The target is the helix-hairpin-helix domain-containing protein from Herbaspirillum.

Target sequence: MQTTRFSPAEHAQLRMLPGVGEGLVRRLERCGIASLAELARLDTVALTARLALANCSHCWETSPKARRLAEAVIGLAQRHAAAI

Starting minibinder sequence: GPRIDIDANLKPGGRARVVVEDIPKRDLIRILKEVLRKLGVRQDGVEELFEELEEIEINLAIKRRIARELNADVDVDIQLDDDKADIYINIKKR

Computed backbone of the complex, before any changes:
């Protein structure tokens, strides 16, 4: 079975972050981001730009909420990668 | 309800930015209509957009309406997440 989604464990970790709901996780997957390993390789600007392109909109991209959410999901992914 | 604070100057070259976050999903259509009203944009047919279209199509429809009626460059991002929604609109009047 081929997956284009975060694993259940990764999904659960993301959902623990304040402000991260099913909508944001789904938007990440729509952008082709479906693992914490992939998230760990992005920076905040790259992530928000990819999400903005997928939504055909740039006004969310520059919001403080967008920056906080991108920083939070990337930070989670990086901490997860470091805990080998 | 949420305070709708529109910091707008709609003279040519003017800008407006609308940010309404953490809208209960059940209030989204009502609040979006109030935003459109405050911008001076027609509010009719919004319910039908949410009934008939997907999120990105709704965003494009609202963007096109505002851009046409205000003669402006417009960016719209209405996001649904769980039981909440956010509205972001940037306007640059031509």
């Amino acid at each position: 079975m081929q997956t284009t989604r975060f694993s259940p464990a990764e999904h659960a970790q993301l959902r623990m972050l304040p402000g991260v709901g099913e909508g944001l996780v789904r938007r990440l997957e729509r952008c082709g981001i479906a693992s914490l390993a992939e998230l760990a390789r992005l920076d905040t600007v790259a992530l928000t730009a990819r999400l903005a392109l997928a939504n055909c909109s740039h006004c969310w991209e520059t919001s403080p909420k967008a920056r906080r959410l991108a920083e939070a999901v990337i930070g989670l992914a990086q901490r997860h990668a470091a805990a080998i | 309800g949420p305070r709708i604070d529109i910091d707008a100057n709609l003279k040519p070259g003017g800008r407006a930015r609308v940010v309404v976050e953490d809208i209960p999903k059940r209030d989204l259509i009502r609040i979006l209509k109030e935003v459109l009203r405050k911008l001076g944009v027609r509010q009719d047919g919004v319910e039908e957009l949410f009934e008939e279209l997907e999120e990105i199509e709704i965003n494009l429809a609202i963007k096109r309406r505002i851009a046409r009626e205000l003669n402006a460059d417009v960016d719209v991002d209405i996001q649904l997440d769980d039981d909440k929604a956010d509205i972001y609109i940037n306007i640059k009047k031509r």

All structures and binding effects described here are computed estimates, and only experiments could confirm them.

### Design 1: Asp86Glu

The first substitution is Asp86Glu, made on the starting binder, which serves as the reference (the best design so far). The Asp86Glu variant binds the target worse, probably, so the reference stays. Asp86 sits on strand 4 of the binder, where it packs against the target's Lys65 and forms a salt bridge with it. Glu keeps the negative charge but is one carbon longer. The model does not place Glu86 with confidence; perhaps the extra length suits this spot poorly.

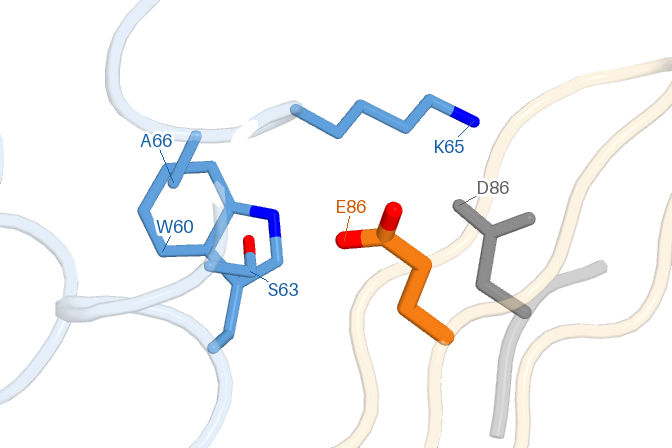
Asp86Glu near target residues Trp60, Ser63, Lys65 and Ala66, with the old side chain in gray, the new one in orange and the target in blue; the variant is laid onto the earlier design's pose. Dashes in these pictures mark polar contacts in a single prediction; the text counts only contacts that most of the models share.

### Design 2: Glu21Asp + Lys63Gln

Glu21Asp + Lys63Gln was evaluated for its effect on binding to the target, and the predicted call is unfavorable. The reference is unchanged. Glu21, on strand 2, packs against the target's Lys65, while Lys63, on helix 3, has no steady contact. Asp is shorter than Glu, so it may reach Lys65 less well. Neither new side chain has a reliable modelled position, and the pair cannot be separated.

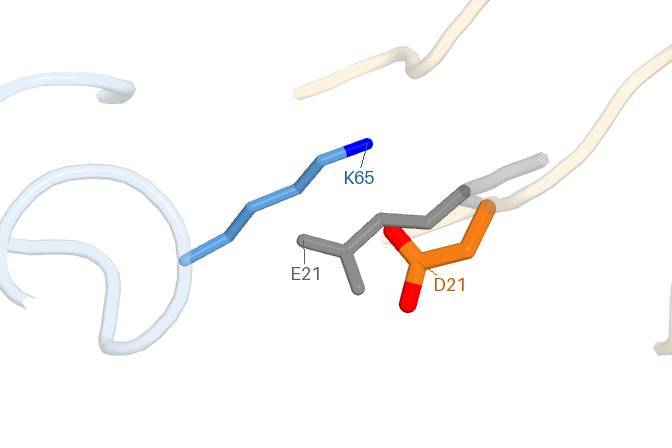
Glu21Asp beside the target's Lys65, with the variant laid onto the earlier design's pose.

### Design 3: Asp81Val

Following Asp81Val, this binder is expected to bind the target less tightly, and the reference carries on. On strand 3, the Asp81 side chain hydrogen-bonds to the backbone of the target's Gly21, Glu22, Gly23 and Leu24, packs on the two glycines and forms a salt bridge with Arg27. Val has neither charge nor hydrogen-bonding groups in its side chain, so it cannot replace those polar contacts. That is a likely reason for the result, though the pose of Val81 is uncertain.

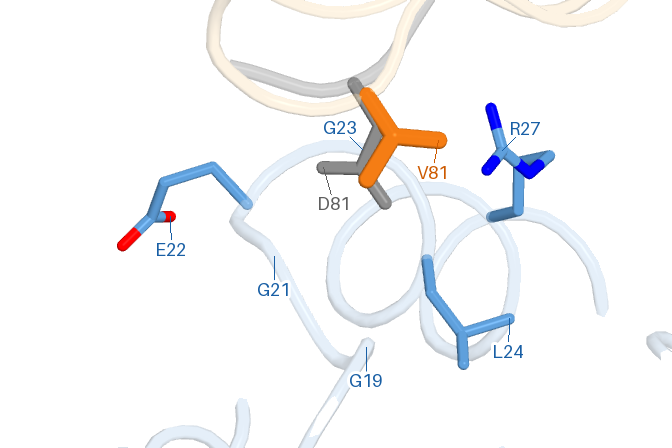
Asp81Val against target residues Gly19, Gly21, Glu22, Gly23, Leu24 and Arg27, with the variant laid onto the earlier design's pose.

### Design 4: Asp22Lys + Asp75Lys + Asp77Glu + Asp81Tyr

The interface with the target after Asp22Lys + Asp75Lys + Asp77Glu + Asp81Tyr is plausibly less stable, and the reference holds. In the reference, Asp22 pairs with the target's Lys65. Asp75 hydrogen-bonds to Ser57 and to the backbone of His58 and Cys59. Asp77 packs on Ser57 and Trp60, and Asp81 makes the polar network just described. Lys22 would set a positive charge near Lys65, which probably hurts, but four changes together leave each one's share unknown. None of the new side chains is confidently placed.

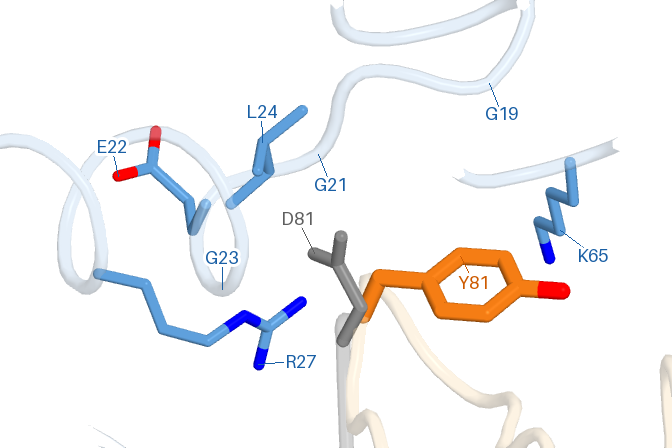
Asp81Tyr among target residues Gly19, Gly21, Glu22, Gly23, Leu24, Arg27 and Lys65, with the variant laid onto the earlier design's pose.

### Design 5: Leu80Tyr + Asp82His

For the binder in complex with the target, the Leu80Tyr + Asp82His variant is predicted to be an affinity-reducing change. The reference remains in place. Leu80, on strand 3, hydrogen-bonds to Arg27 through its own backbone. In the neighboring loop, Asp82 forms a salt bridge with the target's Arg15, packs on Gly21 and hydrogen-bonds to the backbone of Glu22. His lacks the negative charge of Asp, so the Arg15 pairing is probably lost. The model leaves the new contacts unresolved, and Tyr80 may also contribute.

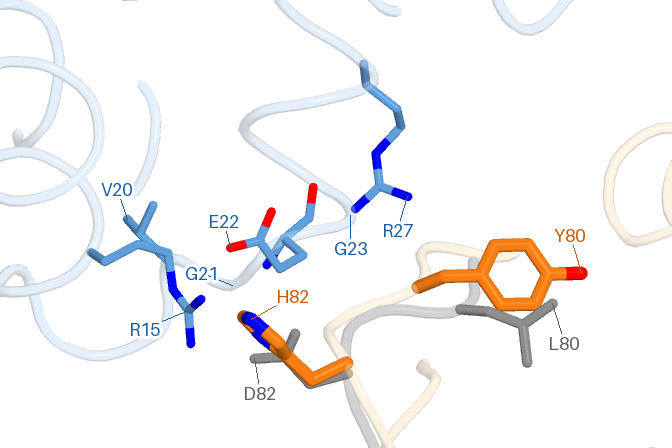
Leu80Tyr and Asp82His near target residues Arg15, Val20, Gly21, Glu22, Gly23 and Arg27, with the variant laid onto the earlier design's pose.

### Design 6: Ile56Asn + Lys63Trp + Asp75Trp + Asp82Thr

Against the target, Ile56Asn + Lys63Trp + Asp75Trp + Asp82Thr makes for a worse binder, by prediction, and the reference is kept. Ile56, on helix 3, only grazes the target's Ala54, and Lys63 has no steady contact. Asp75 and Asp82 do far more, through the polar contacts described above. Both lose their negative charge here, which may explain much of the result, but the design cannot show which substitution matters most. The new side chains have no dependable pose.

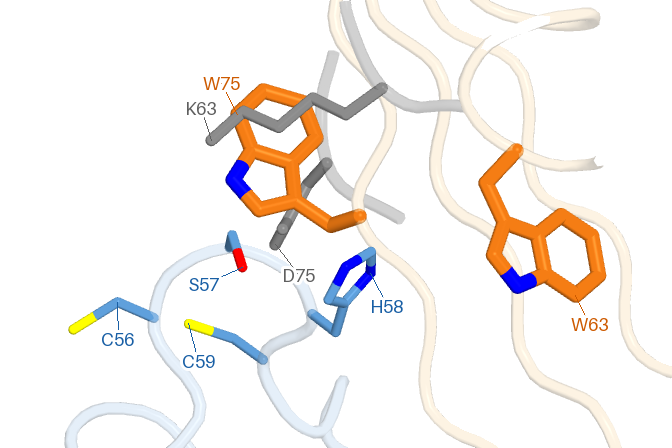
Lys63Trp and Asp75Trp near target residues Cys56, Ser57, His58 and Cys59.

### Design 7: Asp75Glu + Asp77Glu

The Asp75Glu + Asp77Glu variant binds the target worse, probably, and the reference stands. Both positions lie on strand 3 and face Ser57: Asp75 hydrogen-bonds there and to the backbone of His58 and Cys59, while Asp77 packs on Ser57 and Trp60. Charge is preserved at both, so the added length is the likelier problem. The model gives neither Glu a trustworthy position, and the two effects remain tangled.

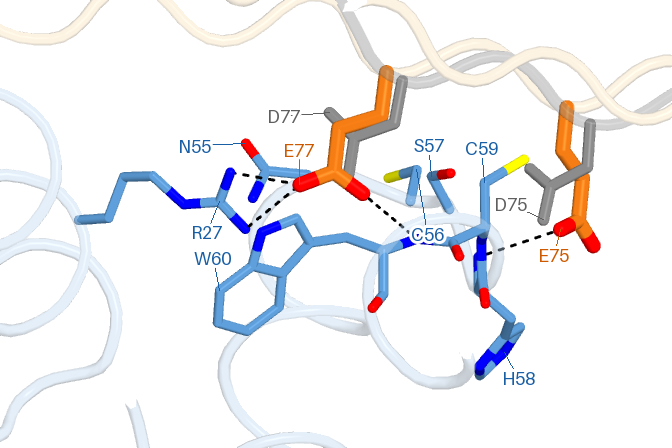
Asp75Glu and Asp77Glu near target residues Arg27, Asn55, Cys56, Ser57, His58, Cys59 and Trp60.

### Design 8: Asp77Trp

Asp77Trp was evaluated for its effect on binding to the target, and the predicted call is strongly favorable. This variant becomes the reference. Asp77 touches only Ser57 and Trp60, whereas Trp77 packs on Leu51, Ala52, Asn55, Ser57 and Trp60. Nearby, the binder's Gln79 gains a hydrogen bond to Arg27. The large aromatic side chain probably helps by covering more of the target's surface.

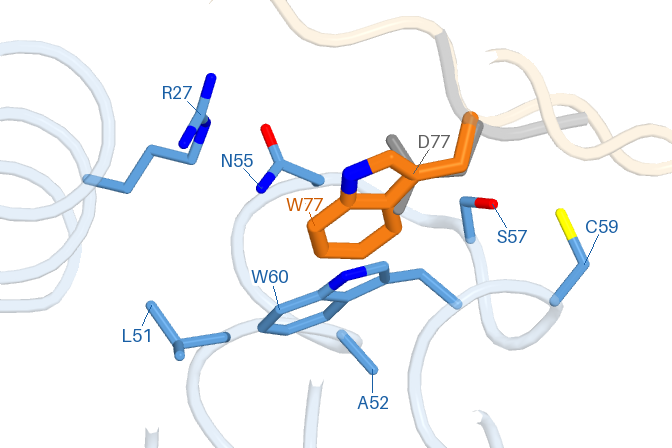
Asp77Trp against target residues Arg27, Leu51, Ala52, Asn55, Ser57, Cys59 and Trp60.

### Design 9: Glu55Arg

Following Glu55Arg, this binder is expected to bind the target much less tightly, so the Trp77 design remains the reference. Glu55, on helix 3, forms salt bridges with the target's Arg27 and Arg30. Arg55 has no steady contact with the target. Trp77 also loses its packing on Ala52, and Gln79 its packing on Arg27. The likely cause is charge: a positive side chain now faces two positive ones.

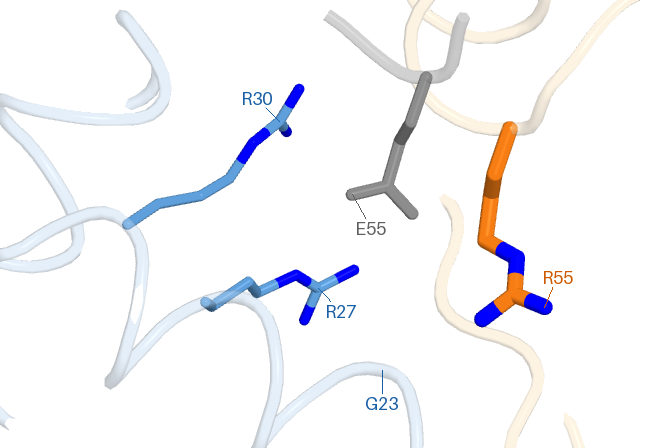
Glu55Arg near target residues Gly23, Arg27 and Arg30.

### Design 10: Arg17Val + Trp77Met + Leu80Gln + Asn90Val

The interface with the target after Arg17Val + Trp77Met + Leu80Gln + Asn90Val is plausibly far less stable, and the reference does not change. Arg17, on strand 2, hydrogen-bonds to the backbone of Cys59, and Asn90, on strand 4, packs on Cys59. Trp77 has its broad packing, and Leu80 its backbone hydrogen bond to Arg27. Val cannot supply the side-chain hydrogen bond of Arg17, and Met lacks the aromatic surface of Trp. Either loss could matter, but the new poses are unclear and the effects are not isolated.

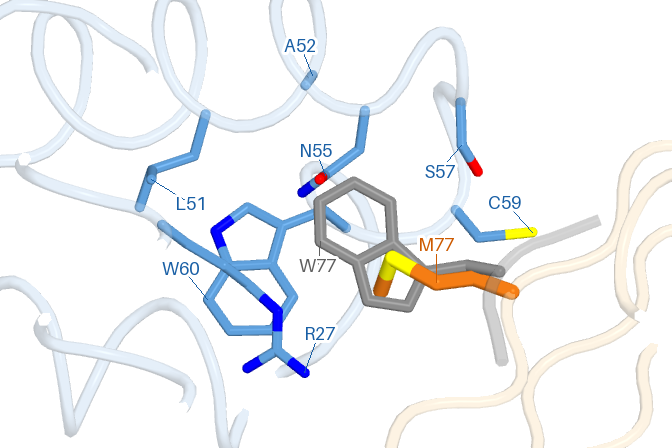
Trp77Met among target residues Arg27, Leu51, Ala52, Asn55, Ser57, Cys59 and Trp60.

### Design 11: Ile56Asn + Lys63Arg + Asp81Gly + Asp82Thr

For the binder in complex with the target, the Ile56Asn + Lys63Arg + Asp81Gly + Asp82Thr variant is predicted to be a strongly affinity-reducing change. The reference is retained. Ile56 and Lys63 make only slight contacts, with Ala54 and Asn55 and with Cys56 respectively. Asp81 and Asp82 hold the polar network around Gly21 to Leu24, plus the Arg15 salt bridge. Gly has no side chain to replace that of Asp81, which probably contributes. No substituted residue is placed reliably, and the others may also matter.

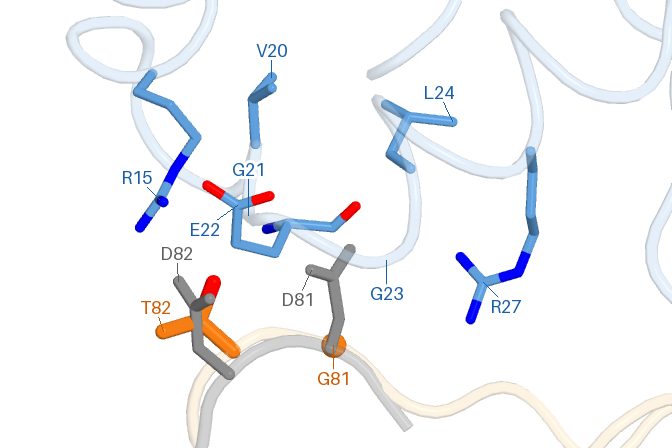
Asp81Gly and Asp82Thr near target residues Arg15, Val20, Gly21, Glu22, Gly23, Leu24 and Arg27, with the variant laid onto the earlier design's pose.

### Design 12: Asp82Glu + Asp86Tyr

Against the target, Asp82Glu + Asp86Tyr makes for a much worse binder, by prediction, and the reference is untouched. Glu82 keeps the salt bridge with Arg15 but loses the packing on Gly21 and the hydrogen bond to the backbone of Glu22. Tyr86 still packs on Lys65 but, being uncharged, gives up the salt bridge. Elsewhere, Arg17 loses its hydrogen bond to Cys59 and Asp75 its contacts with Ser57. Ile56, Trp77 and Ile78 gain contacts with the target's arginines, but these apparently do not compensate.

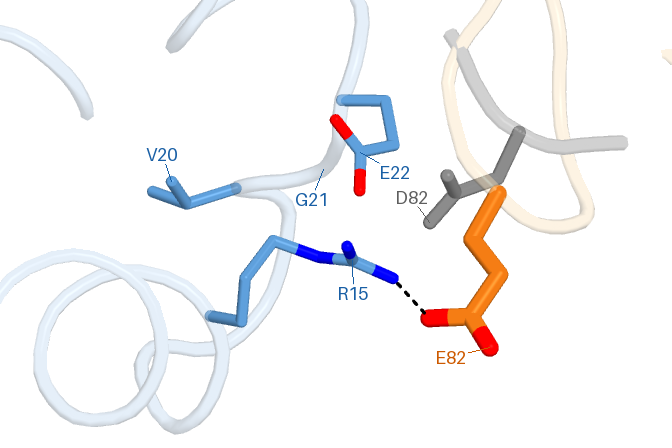
Asp82Glu near target residues Arg15, Val20, Gly21 and Glu22.

### Design 13: Asp22Asn + Glu55Lys + Leu80Ile + Tyr88Leu

The Asp22Asn + Glu55Lys + Leu80Ile + Tyr88Leu variant binds the target much worse, probably, and the reference persists. Asp22 pairs with Lys65, and Glu55 with Arg27 and Arg30. Tyr88, on strand 4, packs on Cys59, Trp60 and Ser63. Asn removes one negative charge and Lys reverses another, so weaker charge pairing is a plausible reason. Losing the aromatic ring at 88 may add to it, but nothing here isolates any one change, and the new contacts are uncertain.

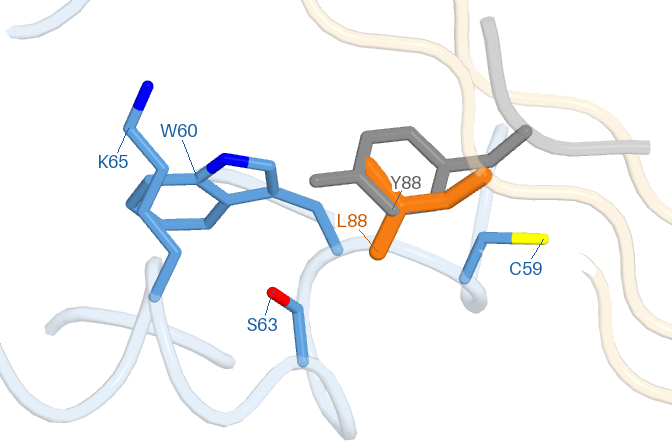
Tyr88Leu near target residues Cys59, Trp60, Ser63 and Lys65.

### Design 14: Ile56Met

Ile56Met was evaluated for its effect on binding to the target, and the predicted call is neutral. The reference is not replaced. Ile56 lightly touches Ala54 and Asn55, while Met56 packs more clearly on Asn55. Both side chains are nonpolar and similar in size, which fits the small effect.

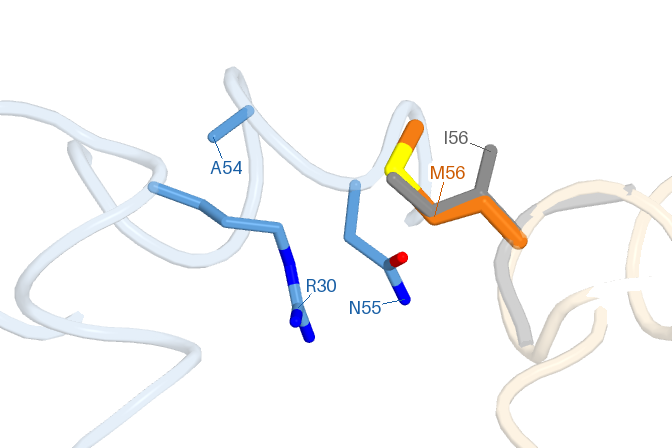
Ile56Met near target residues Arg30, Ala54 and Asn55.

### Design 15: Lys38Tyr + Lys63Arg

Following Lys38Tyr + Lys63Arg, this binder is expected to bind the target more tightly, and it becomes the reference. Position 38, on helix 1, has no steady target contact before or after. Lys63 only brushes Cys56, whereas the Arg63 side chain hydrogen-bonds to the backbone of Cys56. That new bond may help, despite the loss of Arg17's hydrogen bond to Cys59, but the contribution of Tyr38 is unknown.

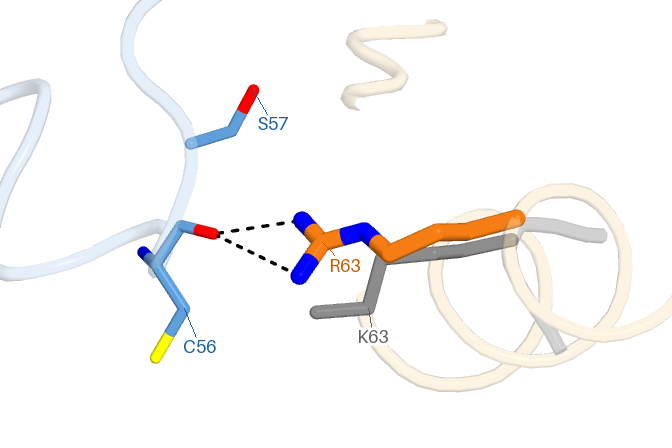
Lys63Arg beside target residues Cys56 and Ser57.

### Design 16: Arg64Glu + Gln79Phe

The interface with the target after Arg64Glu + Gln79Phe is plausibly far less stable, so the reference stays with Design 15. Position 64 has no steady target contact in either version. Gln79 hydrogen-bonds to Arg27 and packs on Arg27 and Trp60; Phe79 packs on Gly23, Leu24 and Arg27 instead. Meanwhile Trp77 loses Leu51 and Ala52 and shifts toward Arg27. Two large aromatics may crowd each other here, though Arg64Glu could also contribute.

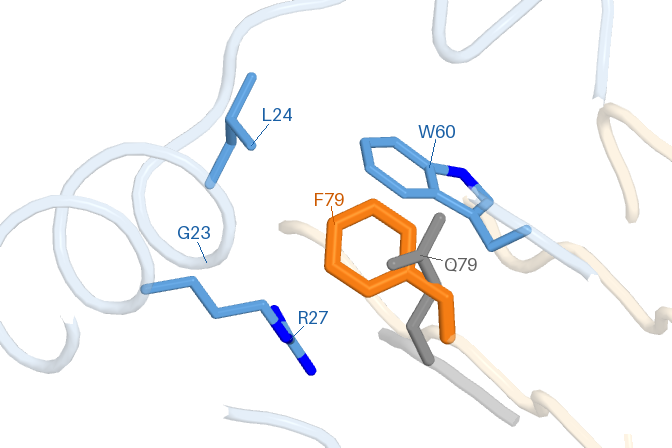
Gln79Phe near target residues Gly23, Leu24, Arg27 and Trp60.

### Design 17: Lys25Leu + Glu34Leu + Trp77Asp + Gln79Phe

For the binder in complex with the target, the Lys25Leu + Glu34Leu + Trp77Asp + Gln79Phe variant is predicted to be an affinity-enhancing change, and it becomes the reference. Asp77 gives up the wide packing of Trp77 but forms a salt bridge with Arg27 and still packs on Ser57 and Trp60. Phe79 packs on Gly23, Leu24 and Arg27. A smaller, charged neighbor may suit Phe79 better than Trp did. The two Leu substitutions, on helix 1, touch nothing on the target, and their share is unknown.

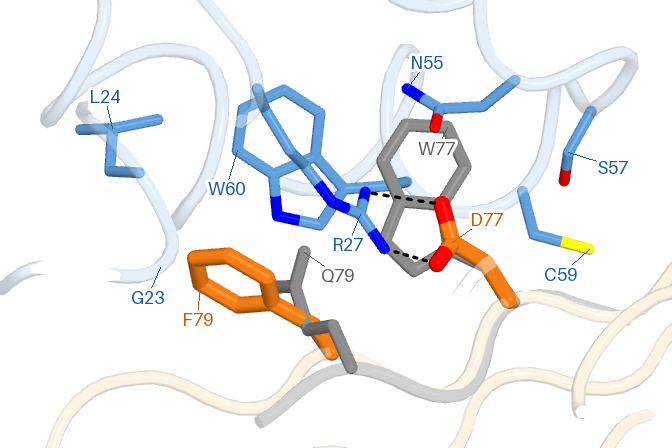
Trp77Asp and Gln79Phe near target residues Gly23, Leu24, Arg27, Asn55, Ser57, Cys59 and Trp60.

### The overall best

Design 17 is the overall best, and it is predicted to bind far better than the starting binder. It differs from the start by Lys25Leu, Glu34Leu, Lys38Tyr, Lys63Arg and Gln79Phe; position 77 is Asp once more.

Final sequence: GPRIDIDANLKPGGRARVVVEDIPLRDLIRILKLVLRYLGVRQDGVEELFEELEEIEINLAIRRRIARELNADVDVDIFLDDDKADIYINIKKR

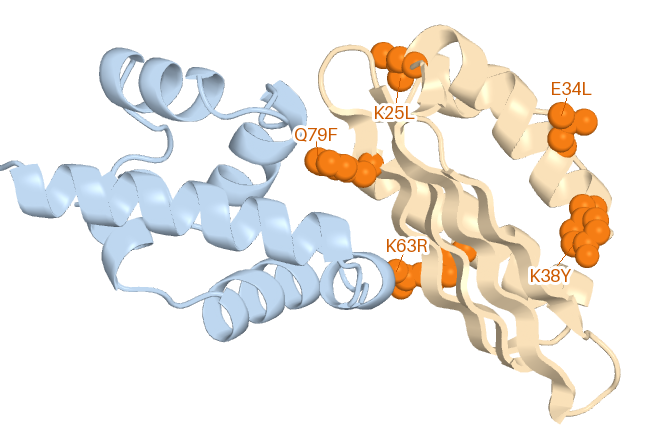
The whole final complex, with the target in pale blue, the binder in pale orange and the side chains that differ from the start as orange spheres.

### What this target wants from a binder

The predictions favor negative side chains facing the target's positive ones: Asp22 and Asp86 toward Lys65, Glu55 toward Arg27 and Arg30, and Asp82 toward Arg15. Reversing the charge at 55 is the clearest thing to avoid, since Glu55Arg alone is predicted to be far worse.

Length seems to matter as well as charge. Asp86Glu alone scores as worse, and the longer Glu at 75 or 82 appears only in losing combinations. Asp81 looks best left alone: Val fails by itself, and Tyr and Gly fail in company. Asp75, with its hydrogen bonds around Ser57 to Cys59, also seems worth keeping, though it was never tested singly.

Positions 77 and 79 are best chosen together. Trp77 helps beside Gln79, while Phe79 appears in a better design only beside Asp77; other substitutions in those designs blur the comparison. An aromatic Tyr88 and an Arg at 63 look useful, but neither is isolated. Position 56 tolerates a swap between nonpolar side chains, and gains at 25, 34 and 38 remain unexplained by contacts.